# Reshaping a minibinder against an Actinomycetes acetyltransferase

The target is an acetyltransferase from Actinomycetes.

Target sequence: MDLTISRVAWDDDDATSLRAAQRAELDLRYCGDTEPGAKPTAADMAAFLVARDADGTPVGCGGIRPLGDRGDGTPWAELKRMYVVPAVRGTGVATAVLRALEETARELGVVDLVLETGPEQPDAMRFYVREGWTEIPRFGAYADSEGSRCYALTLA

Starting binder sequence: MKTQAERAIDEHPARFHARFGQDAEVEAVPTESALEIVIDFRITANVAGNRVTIEIEARVPREGARR

A model of the two together, with the target as the first chain:
């Protein structure tokens, strides 16, 4: 399909609608909101991206939350709110969004990207491995979240 | 002799082609200020079976700007 992937404000209407759709889907899978740690805010996010089809319909999104520097000084960030609507899953839209996020993070000066996904998201786990991400030990708020699966990519 | 904006624009295409394919089209519009150059890239490519236009912003500190 034809896609446009743009950086938007956190409070963009399409971004807000996609995050609400993701929340609703996750609440069904996990029987409620079980997300560890603080929810992302506009102040936390260095960038938020929305993918739209040729008609302008939002079909995917994701954001970058900087985590500062690691103990060795390496800048790192978390991908949050990575979501693609059901109708376009398996069509390569998620790959396009992920690549745009990776390049956006590189331009922000991020060296290590990390993310978490839950045990009820096996397709997400396979997707990130296919896209070259490597499983890592649980980090941050996820360290005590049994079942969380964490992944990393070095952009360097 | 190239300006700083032209040099910064020239440094990005190889990475974008490595990430998005050698047939990717890259457009760049620089905006210069006293402290920084902002480059708005628009990359059109085929990604996983989709025709994708991606907007990427790069920010480069101006040479000689005060800290």
């Amino acid at each position: 399909m034809d896609l446009t992937i743009s950086r938007v404000a956190w409070d963009d209407d399409d971004a807000t609608s996609l995050r609400a759709a993701q929340r609703a889907e996750l609440d069904l899978r996990y029987c409620g909101d079980t997300e560890p740690g603080a929810k992302p805010t506009a102040a936390d996010m260095a960038a938020f991206l929305v993918a739209r089809d040729a008609d302008g319909t939002p079909v995917g999104c994701g954001g970058i939350r900087p985590l500062g520097d690691r103990g060795d000084g390496t800048p790192w960030a978390e991908l949050k709110r990575m979501y693609v609507v059901p109708a376009v899953r398996g069509t390569g839209v998620a790959t396009a969004v992920l690549r745009a996020l990776e390049e956006t993070a590189r331009e922000l000066g991020v060296v290590d990207l990390v993310l978490e996904t839950g045990p009820e998201q096996p397709d997400a786990m396979r997707f990130y491995v296919r896209e070259g991400w490597t499983e890592i030990p649980r980090f941050g708020a996820y360290a005590d979240s049994e079942g969380s699966r964490c992944y990393a990519l070095t952009l360097a | 002799m190239k300006t700083q904006a032209e040099r910064a624009i020239d440094e990005h295409p190889a990475r974008f082609h490595a990430r998005f394919g050698q047939d990717a089209e890259v457009e760049a519009v620089p905006t210069e200020s006293a402290l920084e150059i902002v480059i708005d890239f628009r990359i059109t490519a085929n990604v996983a079976g989709n025709r994708v236009t991606i907007e990427i912003e790069a920010r480069v500190p101006r040479e000689g700007a005060r800290r």

All structures and effects on binding described here are computed predictions, not measurements.

## 1. p.Phe20Ala + p.Val52Leu

This design is predicted to bind far worse than the starting one. Originally, Phe20 in the binder's first helix rests against target Arg99 and Glu103, while Val52 in its third strand sits among target Leu3, Ile5 and Ala96. After the changes, the binder cannot be placed reliably. Losing the aromatic ring, crowding the valine's site, or both could be responsible.

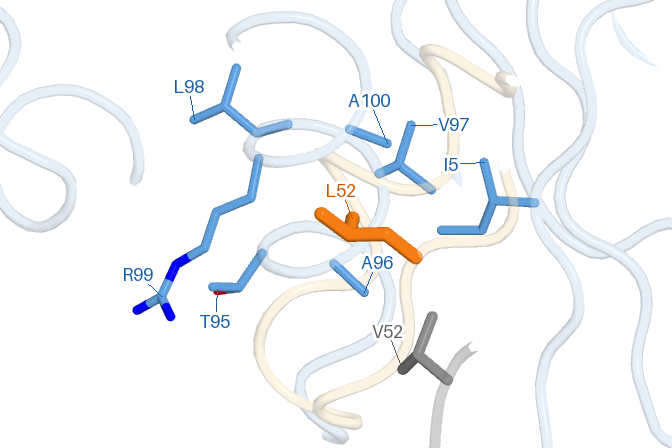
Binder p.Val52Leu overlaid on the earlier pose, with the old side chain gray, the new one orange, and target Ile5 and Thr95 to Ala100 blue. Dashes in these pictures mark polar contacts in a single prediction; some don't hold up in repeat predictions, and the text doesn't count them.

## 2. p.Thr44Val

Predicted binding stays about level with the start. The change swaps a hydroxyl for a methyl in the binder's second strand, where neither residue keeps contact with the target. It is not carried forward.

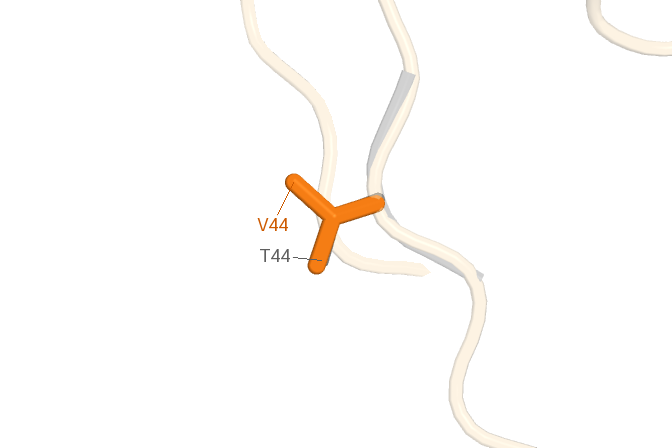
Binder p.Thr44Val, with no target residue near enough to draw.

## 3. p.Val52Met

Methionine here is expected to hurt. It still meets target Ile5 and Ala96 but loses Leu3, and contacts from binder Val47, Asn50 and Glu55 to target Thr95, Met1 and Ser6, respectively, also loosen. A long, flexible side chain probably fits this hydrophobic patch less neatly than the compact valine, which stays.

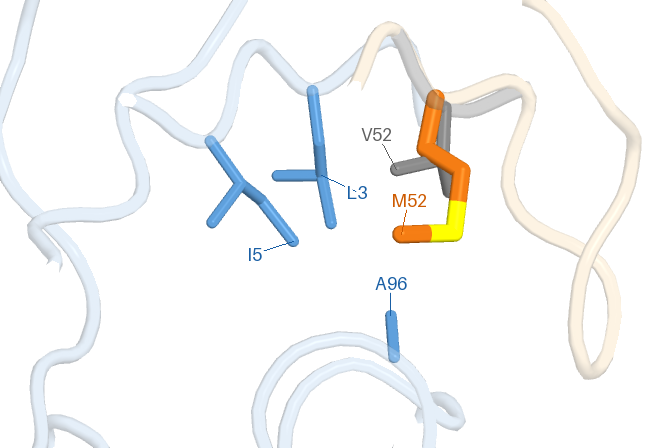
Binder p.Val52Met beside target Leu3, Ile5 and Ala96.

## 4. p.Glu57Asp + p.Ala58Ser

Together these changes make little predicted difference. In the binder's third strand, Asp57 preserves the salt bridge to target Arg7, and Ser58 hydrogen-bonds to target Glu107, which alanine only grazed. Binder Arg19 meanwhile loses its salt bridge to target Glu102, so gains and losses may cancel. Neither change is kept.

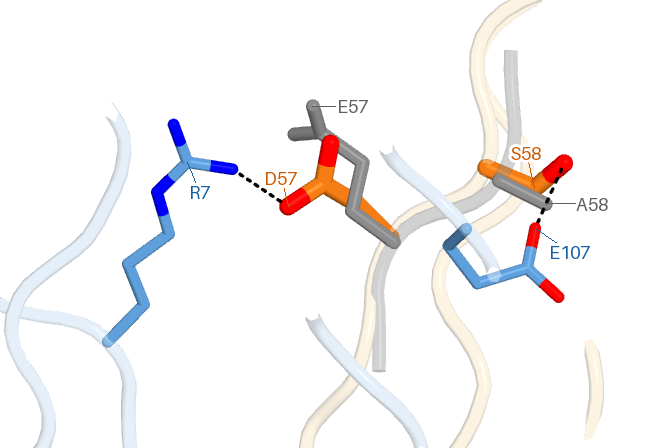
Binder p.Glu57Asp + p.Ala58Ser with target Arg7 and Glu107.

## 5. p.Phe16Glu + p.Glu55Leu

The pair is expected to hurt badly and is dropped. Binder Phe16 brushes target Glu103, whereas Glu16 finds no lasting partner, and neighboring Arg15 loses its salt bridge to that glutamate. On the binder's strand, Leu55 keeps the backbone hydrogen bond to target Ile5 but loses the hydrogen bond to Ser6. Either an acid near the target's acidic patch or the missing polar contact could be the cause.

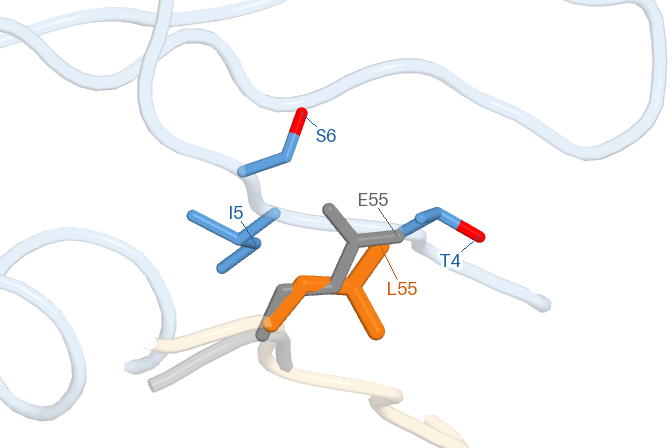
Binder p.Glu55Leu alongside target Thr4, Ile5 and Ser6.

## 6. p.Pro61Leu

No real shift in binding is predicted. Position 61 lies far along the binder's third strand, and neither proline nor leucine engages the target consistently. The starting sequence remains the best design so far.

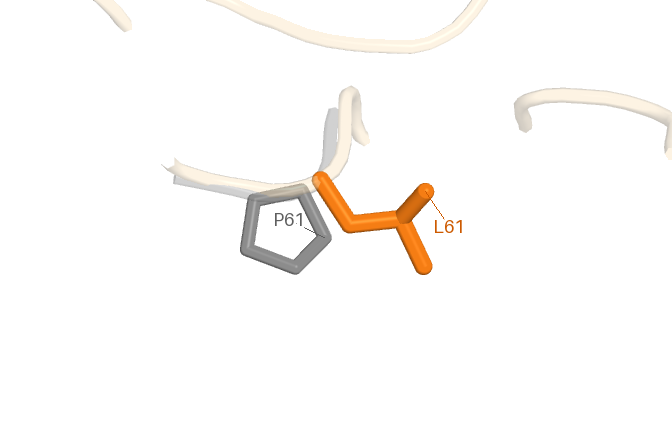
Binder p.Pro61Leu, with no target residue within drawing range.

## 7. p.Arg15His + p.Phe20Lys

The resulting binder is predicted to bind worse. Its Arg15 formed salt bridges with target Glu103 and Glu107, and its Phe20 lay against target Arg99 and Glu103. Neither replacement holds on to the target, and binder Arg19 also lets go of Glu103. The helix seems to lose its grip, though the two effects cannot be separated, and both changes are discarded.

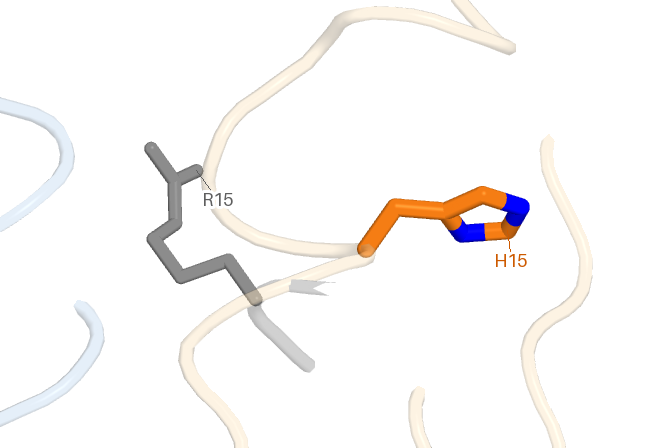
Binder p.Arg15His, with the old binder overlaid on the new pose and no target residue close enough to show.

## 8. p.Val52Gly

Removing this side chain is expected to hurt. Valine filled the space among target Leu3, Ile5 and Ala96, while glycine only skims Leu3. Glycine also tends to destabilize strands. With methionine unfavorable too, the site appears to prefer a medium-sized, beta-branched residue, and valine is retained.

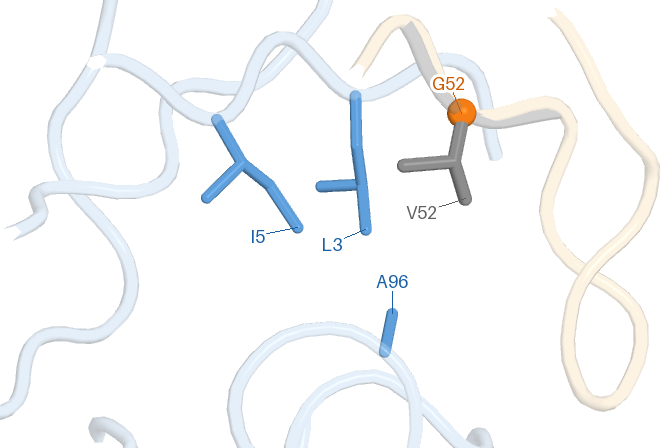
Binder p.Val52Gly facing target Leu3, Ile5 and Ala96.

## 9. p.Arg15Leu + p.Arg19Asn

This design is predicted to bind about as well as the best design so far. The arginines' salt bridges to target Glu102, Glu103 and Glu107 disappear, but binder Asn19 hydrogen-bonds to Glu103, and binder Phe16 settles against it. The arginines also sat near positive charges, target Arg99 and Arg106, so relief from repulsion may offset the lost attraction. The pair is not adopted.

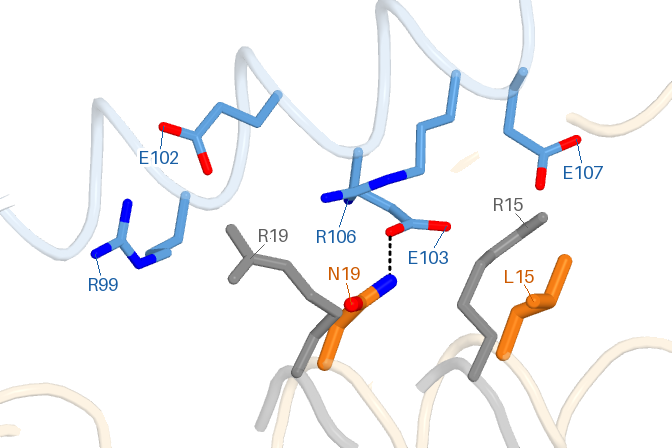
Binder p.Arg15Leu + p.Arg19Asn opposite target Arg99, Glu102, Glu103, Arg106 and Glu107.

## 10. p.Arg19Trp + p.Ile56Glu

Far worse binding is predicted for this combination, which is set aside. Binder Trp19 leans on target Arg99 but gives up the salt bridges to Glu102 and Glu103. In the binder's third strand, Ile56 lay against target Glu103 and Glu107; Glu56 instead brings a negative charge next to Glu107. Binder His12 also loses its hydrogen bond to that residue. Repulsion is a plausible contributor, but neither change is tested alone.

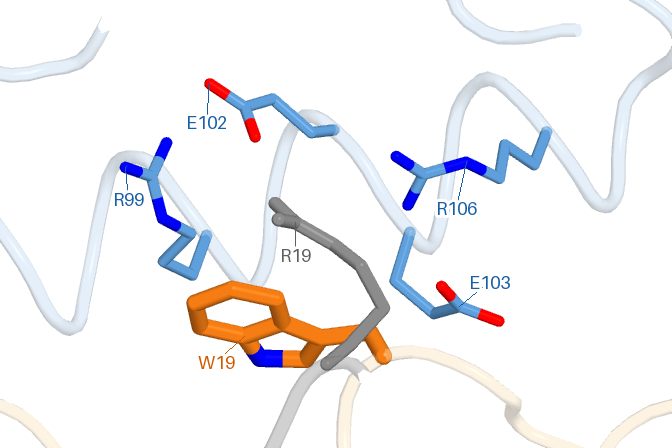
Binder p.Arg19Trp near target Arg99, Glu102, Glu103 and Arg106.

## 11. p.Arg51Lys

Lysine is expected to be neutral and is not kept. It adds a contact with target Asp2 and retains the hydrogen bonds to target Met1 and Leu3. Those bonds join backbone to backbone, so they need no particular side chain.

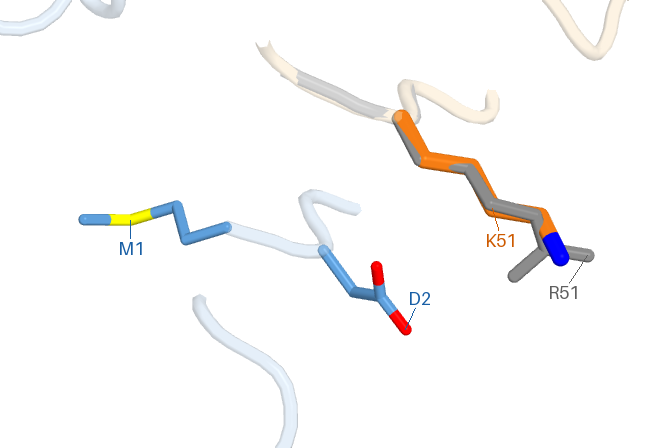
Binder p.Arg51Lys next to target Met1 and Asp2.

## 12. p.Glu57Asp

On its own, this change leaves predicted binding essentially where it was. Aspartate is one methylene shorter than glutamate, yet still forms the salt bridge to target Arg7. Either acid seems to serve, and the binder keeps Glu57.

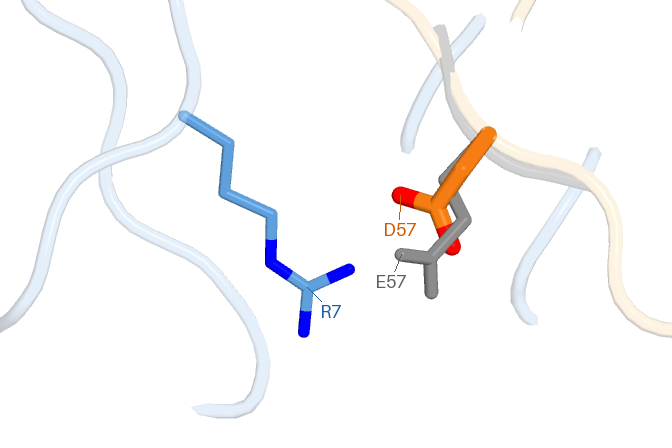
Binder p.Glu57Asp with target Arg7.

## 13. p.His12Arg

Arginine in this first-helix position is expected to help. Histidine touched target Glu107 and hydrogen-bonded to it; arginine stays in contact and forms a salt bridge. Its long reach and dependable positive charge probably suit the carboxylate better. Binder Arg19 also gains contact with target Arg99. This becomes the best design so far, and the change is carried forward.

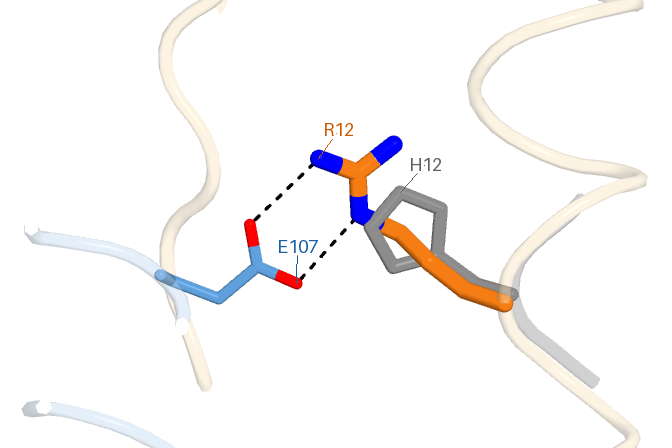
Binder p.His12Arg with target Glu107.

## 14. p.Arg51Val

Compared with the Arg12 design, this one is predicted to bind much the same. Valine preserves the backbone hydrogen bonds to target Met1 and Leu3, again suggesting that strand pairing matters more here than side-chain charge. Binder Arg51 stays.

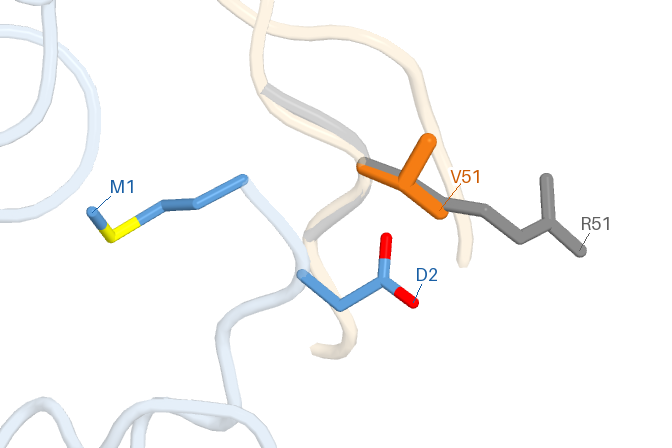
Binder p.Arg51Val beside target Met1 and Asp2.

## 15. p.Val47Gly

This change is expected to hurt severely and is dropped. From the binder's second strand, Val47 nestles against Thr95, Ala96 and Arg99 on the target helix. With glycine, no dependable arrangement of the complex emerges. The valine probably provides a hydrophobic anchor and may also steady its own strand.

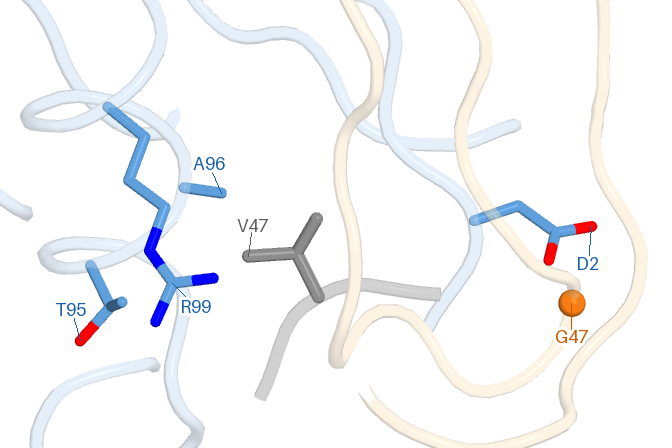
Binder p.Val47Gly overlaid on the earlier pose, with target Asp2, Thr95, Ala96 and Arg99.

## 16. p.Arg19Lys + p.Ala48Ser

The design is predicted to bind far worse, so neither change survives. Binder Arg19 paired with target Glu102 and Glu103, while Ala48, in a binder loop, fitted against target Gly92 and Thr95. The new complex is too uncertain for its contacts to be read. Since Arg19 was replaced without net cost in design 9, a hydroxyl in the snug loop site is a reasonable suspect, though unproven.

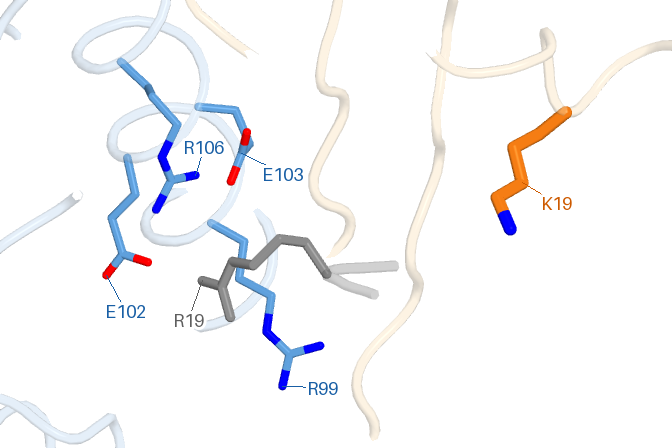
Binder p.Arg19Lys overlaid on the earlier pose, with target Arg99, Glu102, Glu103 and Arg106.

## 17. p.Glu11Ala + p.Pro13Val

Better binding is predicted, and both changes join the best design so far. Neither position maintains contact with the target before or after, and binder Arg19 actually loses some contact with target Arg99 and Glu103, so the contacts do not explain the gain. Alanine favors helices and proline often disrupts them, so the pair may steady the helix around binder Arg12.

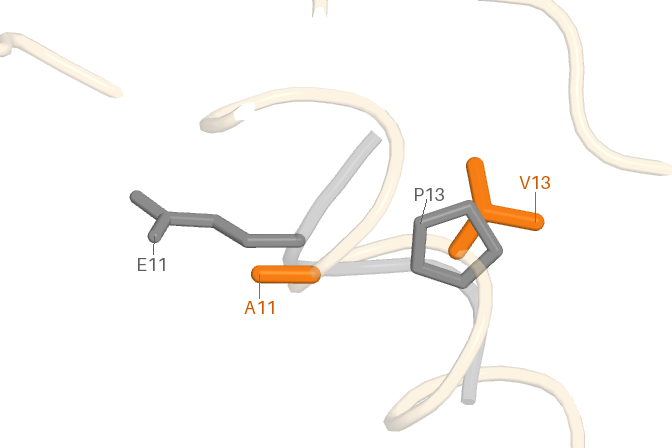
Binder p.Glu11Ala + p.Pro13Val, with no target residue near enough to appear.

## 18. p.Phe16Tyr + p.Val60Ile

These changes are expected neither to help nor to hurt, and are left out. Binder Tyr16 lies against target Glu103 just as phenylalanine does, with no new bond evident for its hydroxyl. Binder position 60 has no regular target partner as either valine or isoleucine.

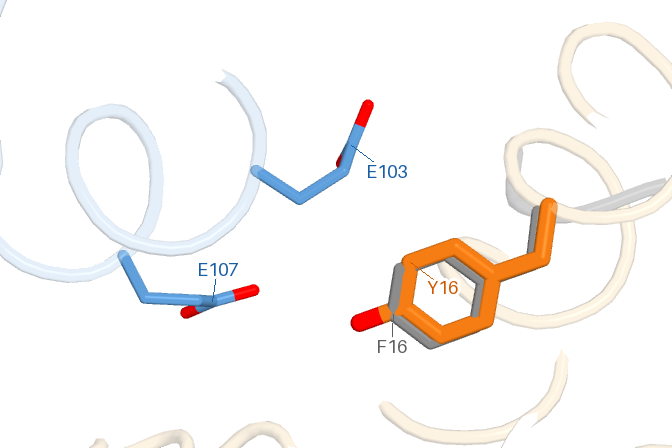
Binder p.Phe16Tyr near target Glu103 and Glu107.

## What this target wants from a binder

The best overall is design 17, which carries p.Glu11Ala + p.His12Arg + p.Pro13Val. It is predicted to bind far better than the start, with a confidently modelled interface.

Final binder sequence: MKTQAERAIDARVARFHARFGQDAEVEAVPTESALEIVIDFRITANVAGNRVTIEIEARVPREGARR

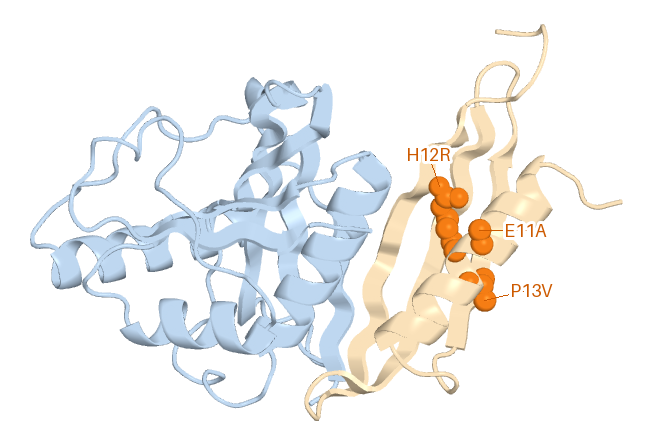
The whole final complex, with the target pale blue, the binder pale orange and side chains that differ from the start as orange spheres.

The predictions favor a binder strand that pairs with the target's N-terminal strand, joining the backbones of binder residues 51, 53 and 55 to target Met1, Leu3 and Ile5. Position 51 accepts arginine, lysine or valine, and either acid at position 57 reaches target Arg7. Beside this pairing, compact hydrophobic side chains are favored: binder Val47 against target Thr95 and Ala96, and Val52 among target Leu3, Ile5 and Ala96. Binder Ala48, Ile54 and Ile56 extend that surface, although none is changed in isolation.

On the binder's helix, the predictions favor Arg12 opposite target Glu107, flanked by Ala11 and Val13, which are tested only together. The best design also keeps aromatic rings at 16 and 20 against target Glu103. Binder Arg15 and Arg19 face mixed charges and can be jointly replaced by leucine and asparagine at little predicted cost.

The predictions argue against glycine at binder position 47 and glycine or methionine at 52. With less certainty, because the evidence comes from paired changes, they also discourage removing Phe20, placing acids at 16 or 56 near the target's glutamates, or using serine at 48 or leucine at 52 or 55.